Q: The target is an SMI1/KNR4 family protein from Chitiniphilus, with this sequence: MEEGWGTTIFSDPAFEHLVAELHFDGNFLLLLDRDDGRDSISISFPDPAQKGAMHTRVKLSDFMSALIAAVENLNR
The binder is an antibody Fv, each chain numbered sequentially from its first residue, and it starts as: VH: EVQLVESGGGLVKPGGSLRLSCAASGYSINVGPVHWVRQAPGKGLEWIGYINPALDKTHYNEKFKTRFTISVDKAKNSAYLQMNSLRAEDTAVYYCTRHEDDVLGFAYWGQGTLVTVSS VL: DIQMTQSPSSLSASVGDRVTITCRASEDIDGYLAWYQQKPGKVPKLLIYDADKLQTGVPSRFSGTGSGTDYTLTISSLQPEDVATYFCQQLKSAPATFGQGTKLEIK

The predicted pose of the binder on its target:
């Protein structure tokens, strides 16, 4: 079993530009795309209800802000 | 050590079918797309298509789309190339390949398996 | 589909020579180009990715350059073990097409 973080970069015809898949210990976690520009990376997550489907495409910057806020609230 | 091993090649008559296997070891097949590439004897490399196991999505060179199907069996850590309606021009060595982390290129290749389509 | 045209189709050179092989894409591929070496009877080996990045374990005499539609692989000082066929490949969009190959021989 593969350990730790891994990133695979490739061309997916559903996207105009290259995509990156992030994996941990061989498990697919999320996909990044830059179809909205290099300064507007989007993050998508696999749909737990539908095998092979992605959902929840949001801007990476918004996701990071939400994550930081959640951590701050957890540590209140 | 990352390793890819193709198998299933052999002699088949025109119109026949054959399924090739690509057994992966040293990594999870779920990590990025697995590509199939072929090389006719004495000729160049031809990209067939890939499967992205994470999304269960395939993409094909249009030349092969109606006759070839790529699939994955995650439990066996393996990918497959199903070839139907084979023709003489399909005679080639067939390779499976994959990217290395952060490398936009095919860093890992199997040894290849020879398919011969002949009467 | 993006066509990749290599030049020359074959060449002969002497040990120590500087060798240049070119690859032209039918449209802009944004530097998403790989070079492969295939020695006789062997499987392809990745040399260069992203047009100019050297793959781990590849001798520094190999280098790549180019942008847009025009790309070049250079061997700064040819060695006997560099006898091979060299292929370029675009990875901007599917189908991920290869050039037809350049066969390199030692005089």
Structures and outcomes alike are computed: each effect reflects how a structure prediction model scores the interface, and no experiment has confirmed any of them. Take heavy N52->T/D101->N first, one substitution in CDR-H2 and one in CDR-H3. Is the pair likely to strengthen binding?

A: No, it is probably neutral, so the template stays as it was. N52 hydrogen-bonds to the target's E21; T52 gives that up and rests against F10 instead. At 101, both the old aspartate and the new asparagine pack on the target's G6, and asparagine adds a hydrogen bond to the backbone of T7. Gains and losses may simply offset each other.

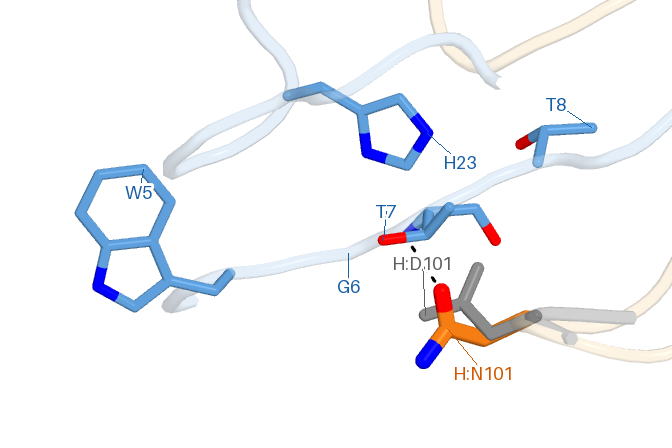
Close-up of heavy D101->N, with the old side chain in gray, the new one in orange and the target's W5, G6, T7, T8 and H23 in blue. Dashes in these pictures mark polar contacts in a single prediction; the text goes by what most predictions agree on, which may be fewer bonds.

Q: What happens to predicted binding of the target when the binder carries heavy N30->D/P33->D, both in CDR-H1?

A: Binding probably deteriorates, and by a wide margin; the template is kept. P33 packs on the target's F10, while N30 sits loosely near H23 and G26. With two aspartates there, the model no longer settles on a reliable placement, so the new contacts can't be read. A plausible reason is that a charged, polar side chain is a poor replacement for proline against an aromatic ring, but the design doesn't separate the two substitutions.

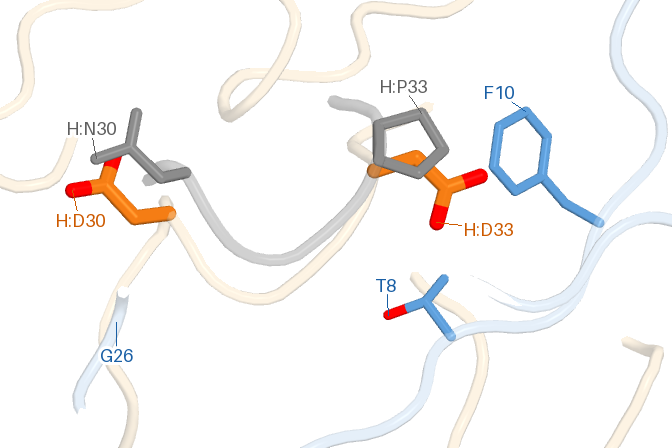
Close-up of heavy N30->D and P33->D, with the target's T8, F10 and G26.

Q: Keep N30->D but leave P33 alone, and add heavy G32->Y. Is the binder now predicted to bind the target more or less avidly?

A: Less avidly, it seems, and again by a large margin, so the template doesn't change. G32 lies close to the target's T8, E21 and H23 without firm contact. Once more the predicted placement becomes unreliable. Tyrosine is far larger than glycine and may crowd this spot, though N30->D could be as much to blame.

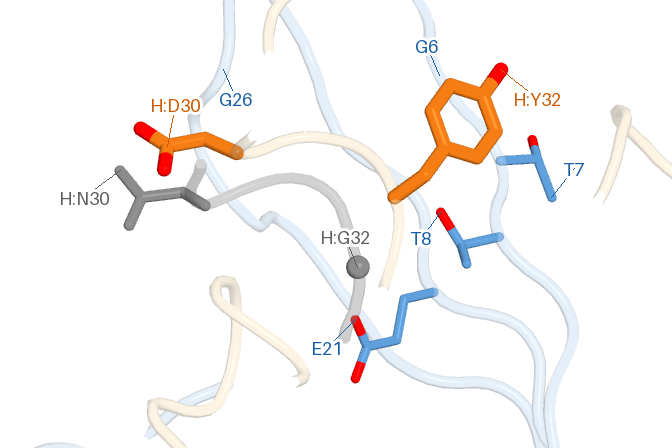
Close-up of heavy N30->D and G32->Y, with the target's G6, T7, T8, E21 and G26.

Q: Is heavy Y27->R, at the start of CDR-H1, likely to strengthen binding?

A: Yes, likely, and this design becomes the template. Y27 has no steady contact with the target. R27 reaches the neighborhood of E2, T8 and H23, but only lightly, and D101 in CDR-H3 now also packs on T7. The arginine's positive charge near the acidic E2 may help, though such thin contacts leave the explanation tentative.

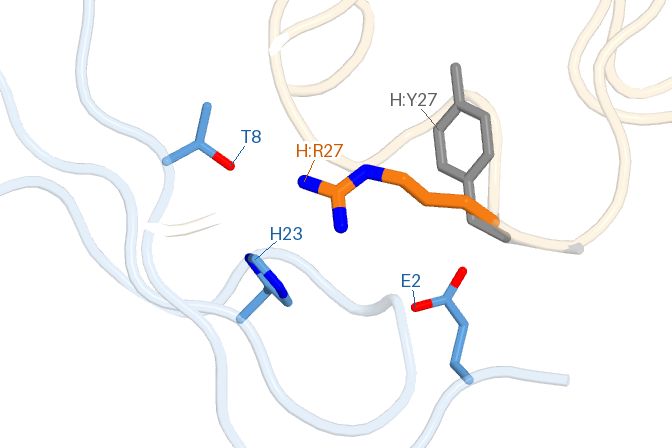
Close-up of heavy Y27->R, with the target's E2, T8 and H23.

Q: With R27 in place, what happens to predicted binding when heavy L55->R is added in CDR-H2?

A: Binding probably improves, and R55 joins the template. L55 packs on the target's F28 and M54. R55 keeps both of those contacts, adds L31, and forms salt bridges with D12 and E21. The likely advantage is that arginine's long side chain can lie along nonpolar residues while its charge meets two acids that leucine can't pair with.

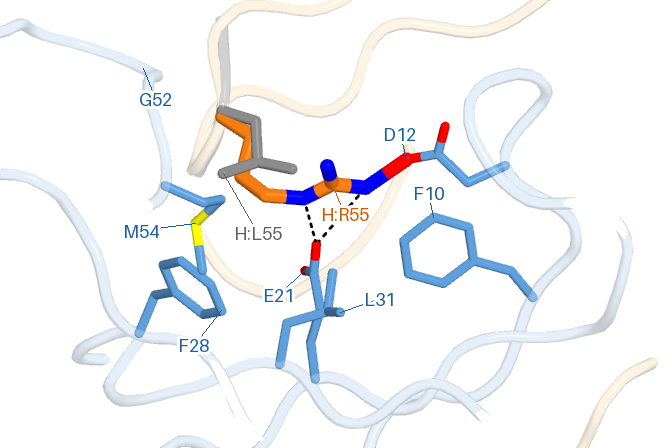
Close-up of heavy L55->R, with the target's F10, D12, E21, F28, L31, G52 and M54.

Q: Heavy D102->G removes a whole side chain from CDR-H3. Is the binder predicted to hold the target more or less avidly?

A: Apparently neither; predicted binding looks unchanged, and D102 stays in the template. D102 meets the target's T7 through a hydrogen bond between the two backbones, and G102 makes the same one. That probably explains why losing the side chain costs so little. Around it, contacts shuffle: N30 gains a bond to the backbone of G26 and light D30 a salt bridge with R38, while H99 loses its packing on F10.

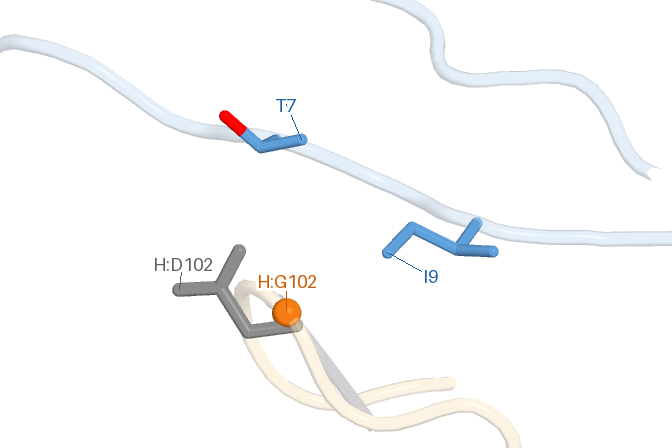
Close-up of heavy D102->G, with the target's T7 and I9.

Q: Is heavy V31->S/D101->W, in CDR-H1 and CDR-H3, likely to strengthen binding?

A: Yes, likely, and both substitutions enter the template. V31 packs on the target's H23 and G26; S31 instead hydrogen-bonds to E3 and, through its own backbone, to T8. D101 packs on G6 and T7 and bonds to H23; W101 keeps the packing but loses the bond. Elsewhere in CDR-H1, the backbone of S28 now bonds to E3, and N30 bonds to the backbone of G26. Serine's polarity may suit this edge of the target better than valine's nonpolar side chain, but the two changes can't be credited separately.

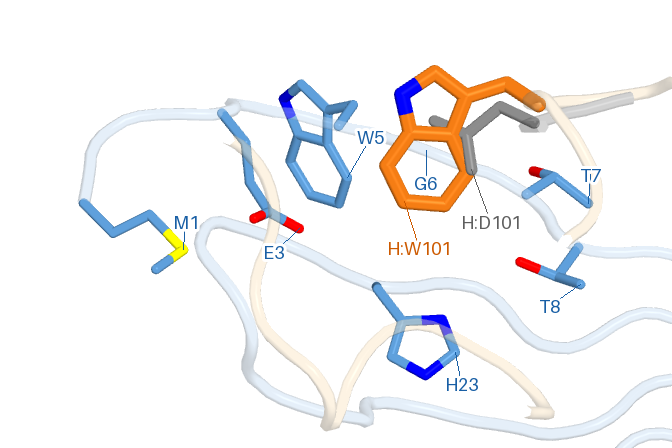
Close-up of heavy D101->W, with the target's M1, E3, W5, G6, T7, T8 and H23.

Q: What happens to predicted binding when the new template carries heavy R55->A/W101->F?

A: Binding probably deteriorates, so R55 and W101 stay. A55 is left near E21 and G52 with no firm contact, losing both salt bridges and the packing on F28, L31 and M54. F101 still packs on G6 and T7 and adds E3, yet the backbone bond from S31 to T8 disappears. The loss of arginine's charge and reach looks the likelier cause, though the pairing leaves that unproven.

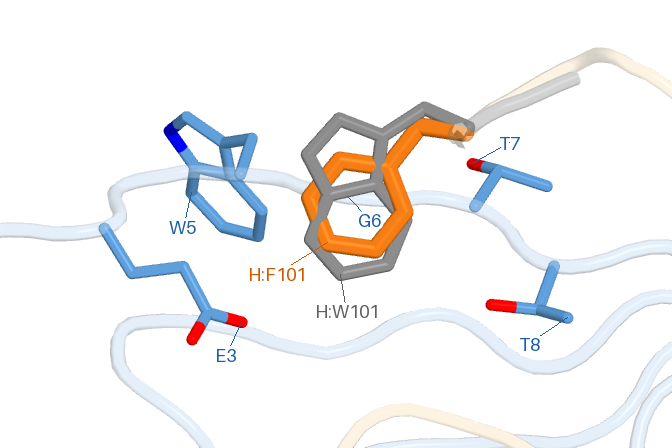
Close-up of heavy W101->F, with the target's E3, W5, G6, T7 and T8.

Q: After heavy R27->I/H59->L, in CDR-H1 and CDR-H2, is the binder predicted to bind the target more or less avidly?

A: Less avidly, it seems, and the predicted drop is large; the template holds. L59 packs on the target's P13 just as H59 does. R27 sits near E3, while I27 sits near E2, also loosely. The visible damage is elsewhere in CDR-H1: S28 and S31 lose their bonds to E3, and N30 loses its bond to G26. Isoleucine has no charge to offer this acidic stretch, which may contribute, but neither substitution can be singled out.

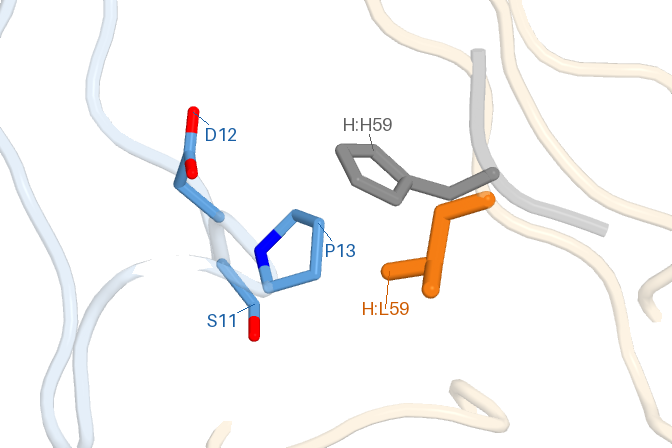
Close-up of heavy H59->L, with the target's S11, D12 and P13.

Q: Is heavy Y50->K/H99->N likely to strengthen binding?

A: No, it probably weakens it severely, and the template is unchanged. Y50 packs on the target's F10 and hydrogen-bonds to the backbone of S11. K50 keeps that bond and adds one to S11 itself, but leaves F10 uncovered. H99 packs on T8, whereas N99 bonds to the backbone of I9. R55 also loses its salt bridge with E21, and L104 its packing on I9. Lysine can't replace tyrosine's aromatic surface against F10, a likely part of the cost, though N99 may share it.

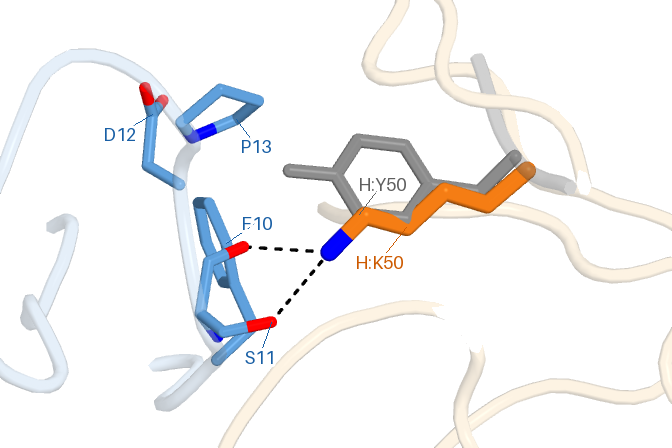
Close-up of heavy Y50->K, with the target's F10, S11, D12 and P13.

Q: What happens to predicted binding when light D52->S is made in CDR-L2?

A: Binding probably stays level, and the template keeps D52. Neither the aspartate nor the serine has a steady contact with the target, so a small effect is unsurprising.

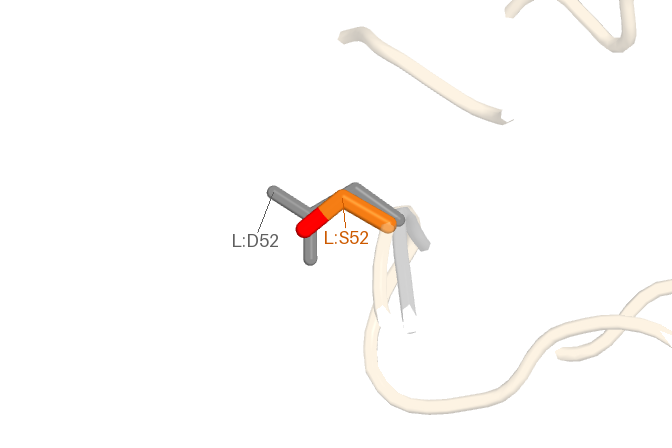
Close-up of light D52->S, where no target residue is close enough to be drawn.

Q: With heavy G32->K/H59->N, is the binder expected to grip the target more or less avidly?

A: Less avidly, it seems, by a large margin, so G32 and H59 remain. N59 still packs on the target's P13 and even gains a bond to the backbone of S11. K32 only skims E2 and T8. W101 picks up contacts with E2, but the bonds from S28 and S31 to E3 and from N30 to G26 are lost. Lysine's bulk in place of glycine may disturb CDR-H1; the contacts alone don't settle it.

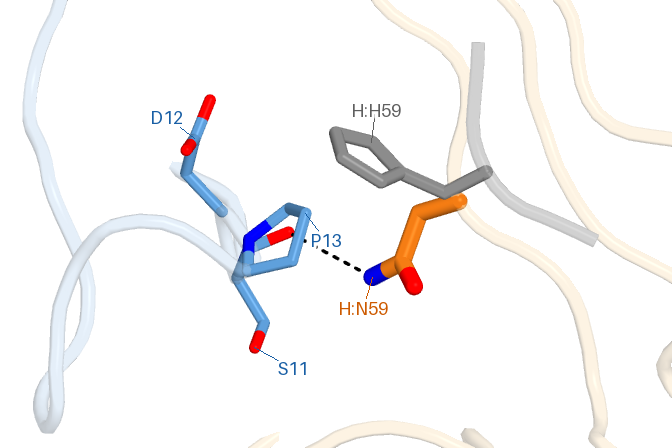
Close-up of heavy H59->N, with the target's S11, D12 and P13.

Q: Is heavy A54->V, a small enlargement in CDR-H2, likely to strengthen binding?

A: No, it probably weakens it, and A54 is retained. Both alanine and valine pack on the target's F28, so the direct contact survives. W101 gains packing on H23, but the CDR-H1 bonds to E3 and G26 vanish. Valine's extra size may be enough to unsettle the fit.

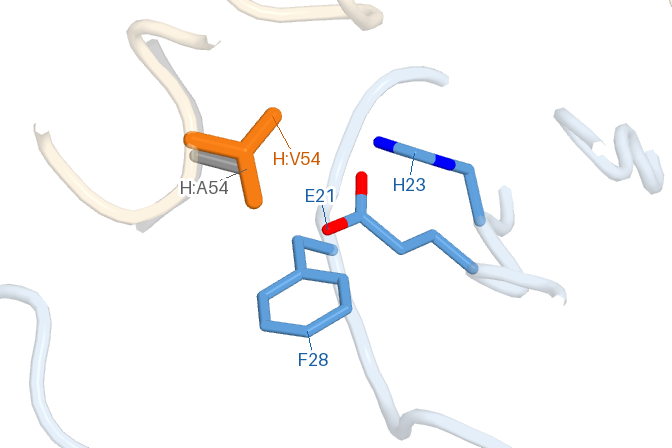
Close-up of heavy A54->V, with the target's E21, H23 and F28.

Q: What is predicted if the same position takes a polar ring, heavy A54->H?

A: Binding probably deteriorates, this time greatly; the template still has A54. H54 packs on F28 and gains a hydrogen bond to the target's E21, yet the same CDR-H1 bonds to E3 and G26 are lost. As with valine, the larger side chain may be the problem, and the added bond doesn't seem to make up for it.

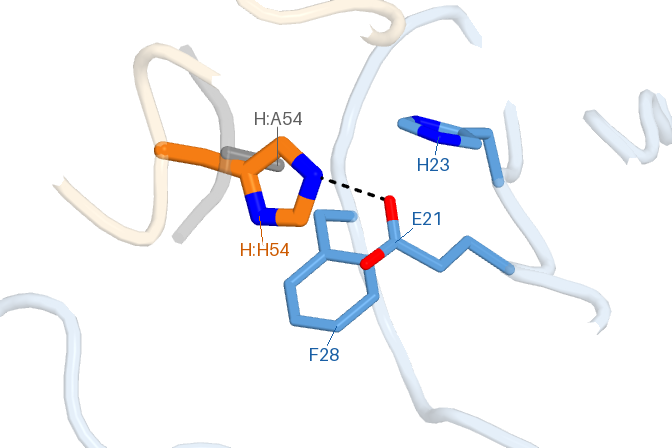
Close-up of heavy A54->H, with the target's E21, H23 and F28.

Q: After heavy N52->A/light P95->T, in CDR-H2 and CDR-L3, is predicted binding more or less avid?

A: More avid, it seems, and both substitutions enter the template. N52 gives up its hydrogen bond to the target's E21, and A52 packs on F10. Heavy K57 now packs on D12 and P13 and forms a salt bridge with D12. Light position 95 has no steady contact before or after. A small nonpolar side chain may suit the surface beside F10, but the light-chain change can't be ruled out as a contributor.

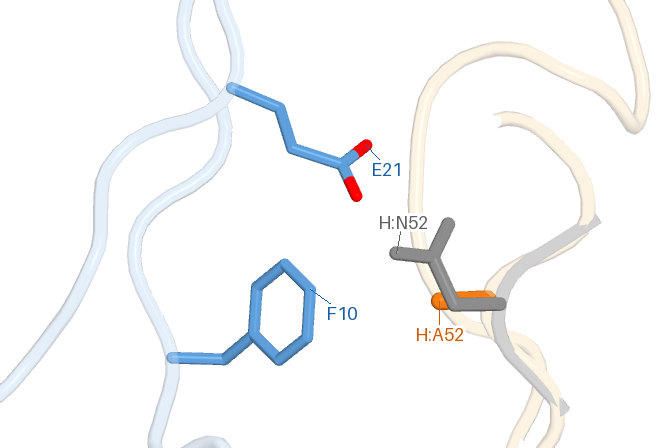
Close-up of heavy N52->A, with the target's F10 and E21.

Q: Is heavy R55->G, on its own, likely to strengthen binding?

A: No, it probably weakens it severely, and R55 stays. G55 merely sits near the target's G52; the salt bridges with D12 and E21 and the packing on F28, L31 and M54 all go. D56 gains a salt bridge with K51, but K57 loses its packing on D12 and P13. With no other substitution involved, the loss of arginine's charge and reach is the natural explanation.

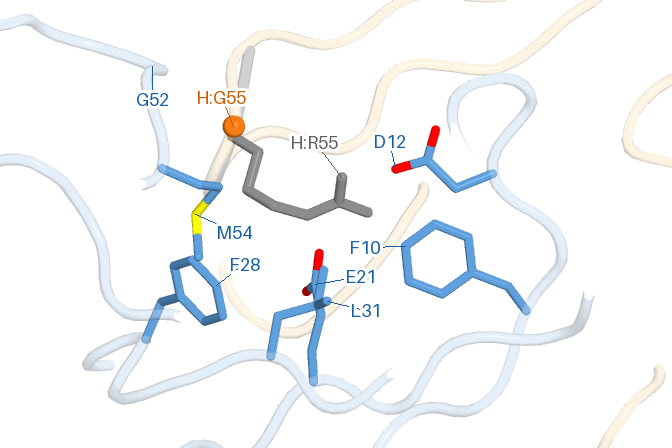
Close-up of heavy R55->G, with the target's F10, D12, E21, F28, L31, G52 and M54.

Q: Which design finishes as the best, then?

A: The template with heavy Y27->R, V31->S, N52->A, L55->R and D101->W, plus light P95->T. It is predicted to bind far better than the starting design. Its sequence is: VH: EVQLVESGGGLVKPGGSLRLSCAASGRSINSGPVHWVRQAPGKGLEWIGYIAPARDKTHYNEKFKTRFTISVDKAKNSAYLQMNSLRAEDTAVYYCTRHEWDVLGFAYWGQGTLVTVSS VL: DIQMTQSPSSLSASVGDRVTITCRASEDIDGYLAWYQQKPGKVPKLLIYDADKLQTGVPSRFSGTGSGTDYTLTISSLQPEDVATYFCQQLKSATATFGQGTKLEIK

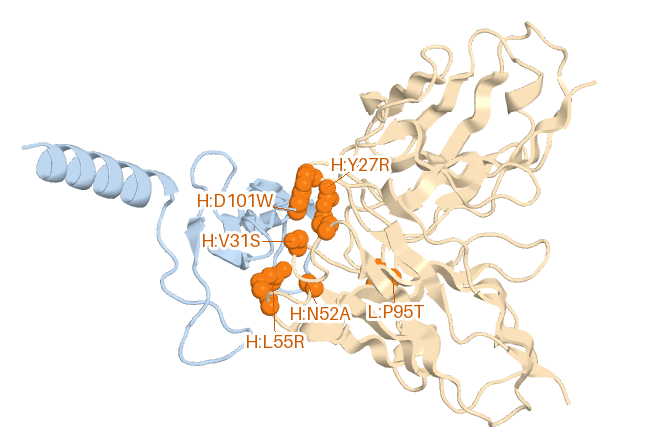
The whole final complex, with the target in pale blue, the binder in pale orange and the side chains that differ from the start as orange spheres.

Q: So what does this target want from a binder?

A: The predictions most clearly favor arginine at heavy 55, where it can pair with the target's D12 and E21 while covering F28, L31 and M54. Replacing it with glycine alone is costly. Next to it, heavy 54 should stay as small as alanine, since both valine and histidine weaken predicted binding.

Around F10, the predictions favor nonpolar or aromatic surface: tyrosine at heavy 50, proline at 33 and probably alanine at 52, where the bond to E21 seems dispensable. Lysine at 50 and aspartate at 33 each appear in designs predicted to be much weaker, though never alone.

CDR-H1 seems to work best with arginine at 27 and small or polar residues at 28, 30 and 31, reaching E3, T8 and G26. Avoiding aspartate at 30 and bulk at 32 is sensible, but both cautions come from combined substitutions. In CDR-H3, tryptophan at 101 packs on G6 and T7, with its own share of the gain unresolved, while 102 seems to matter mainly for its backbone.

Heavy K57, which meets D12, and light Y32 and K92, which meet L18, R34 and S11, are part of the predicted interface but were never varied, so keeping them is the cautious choice.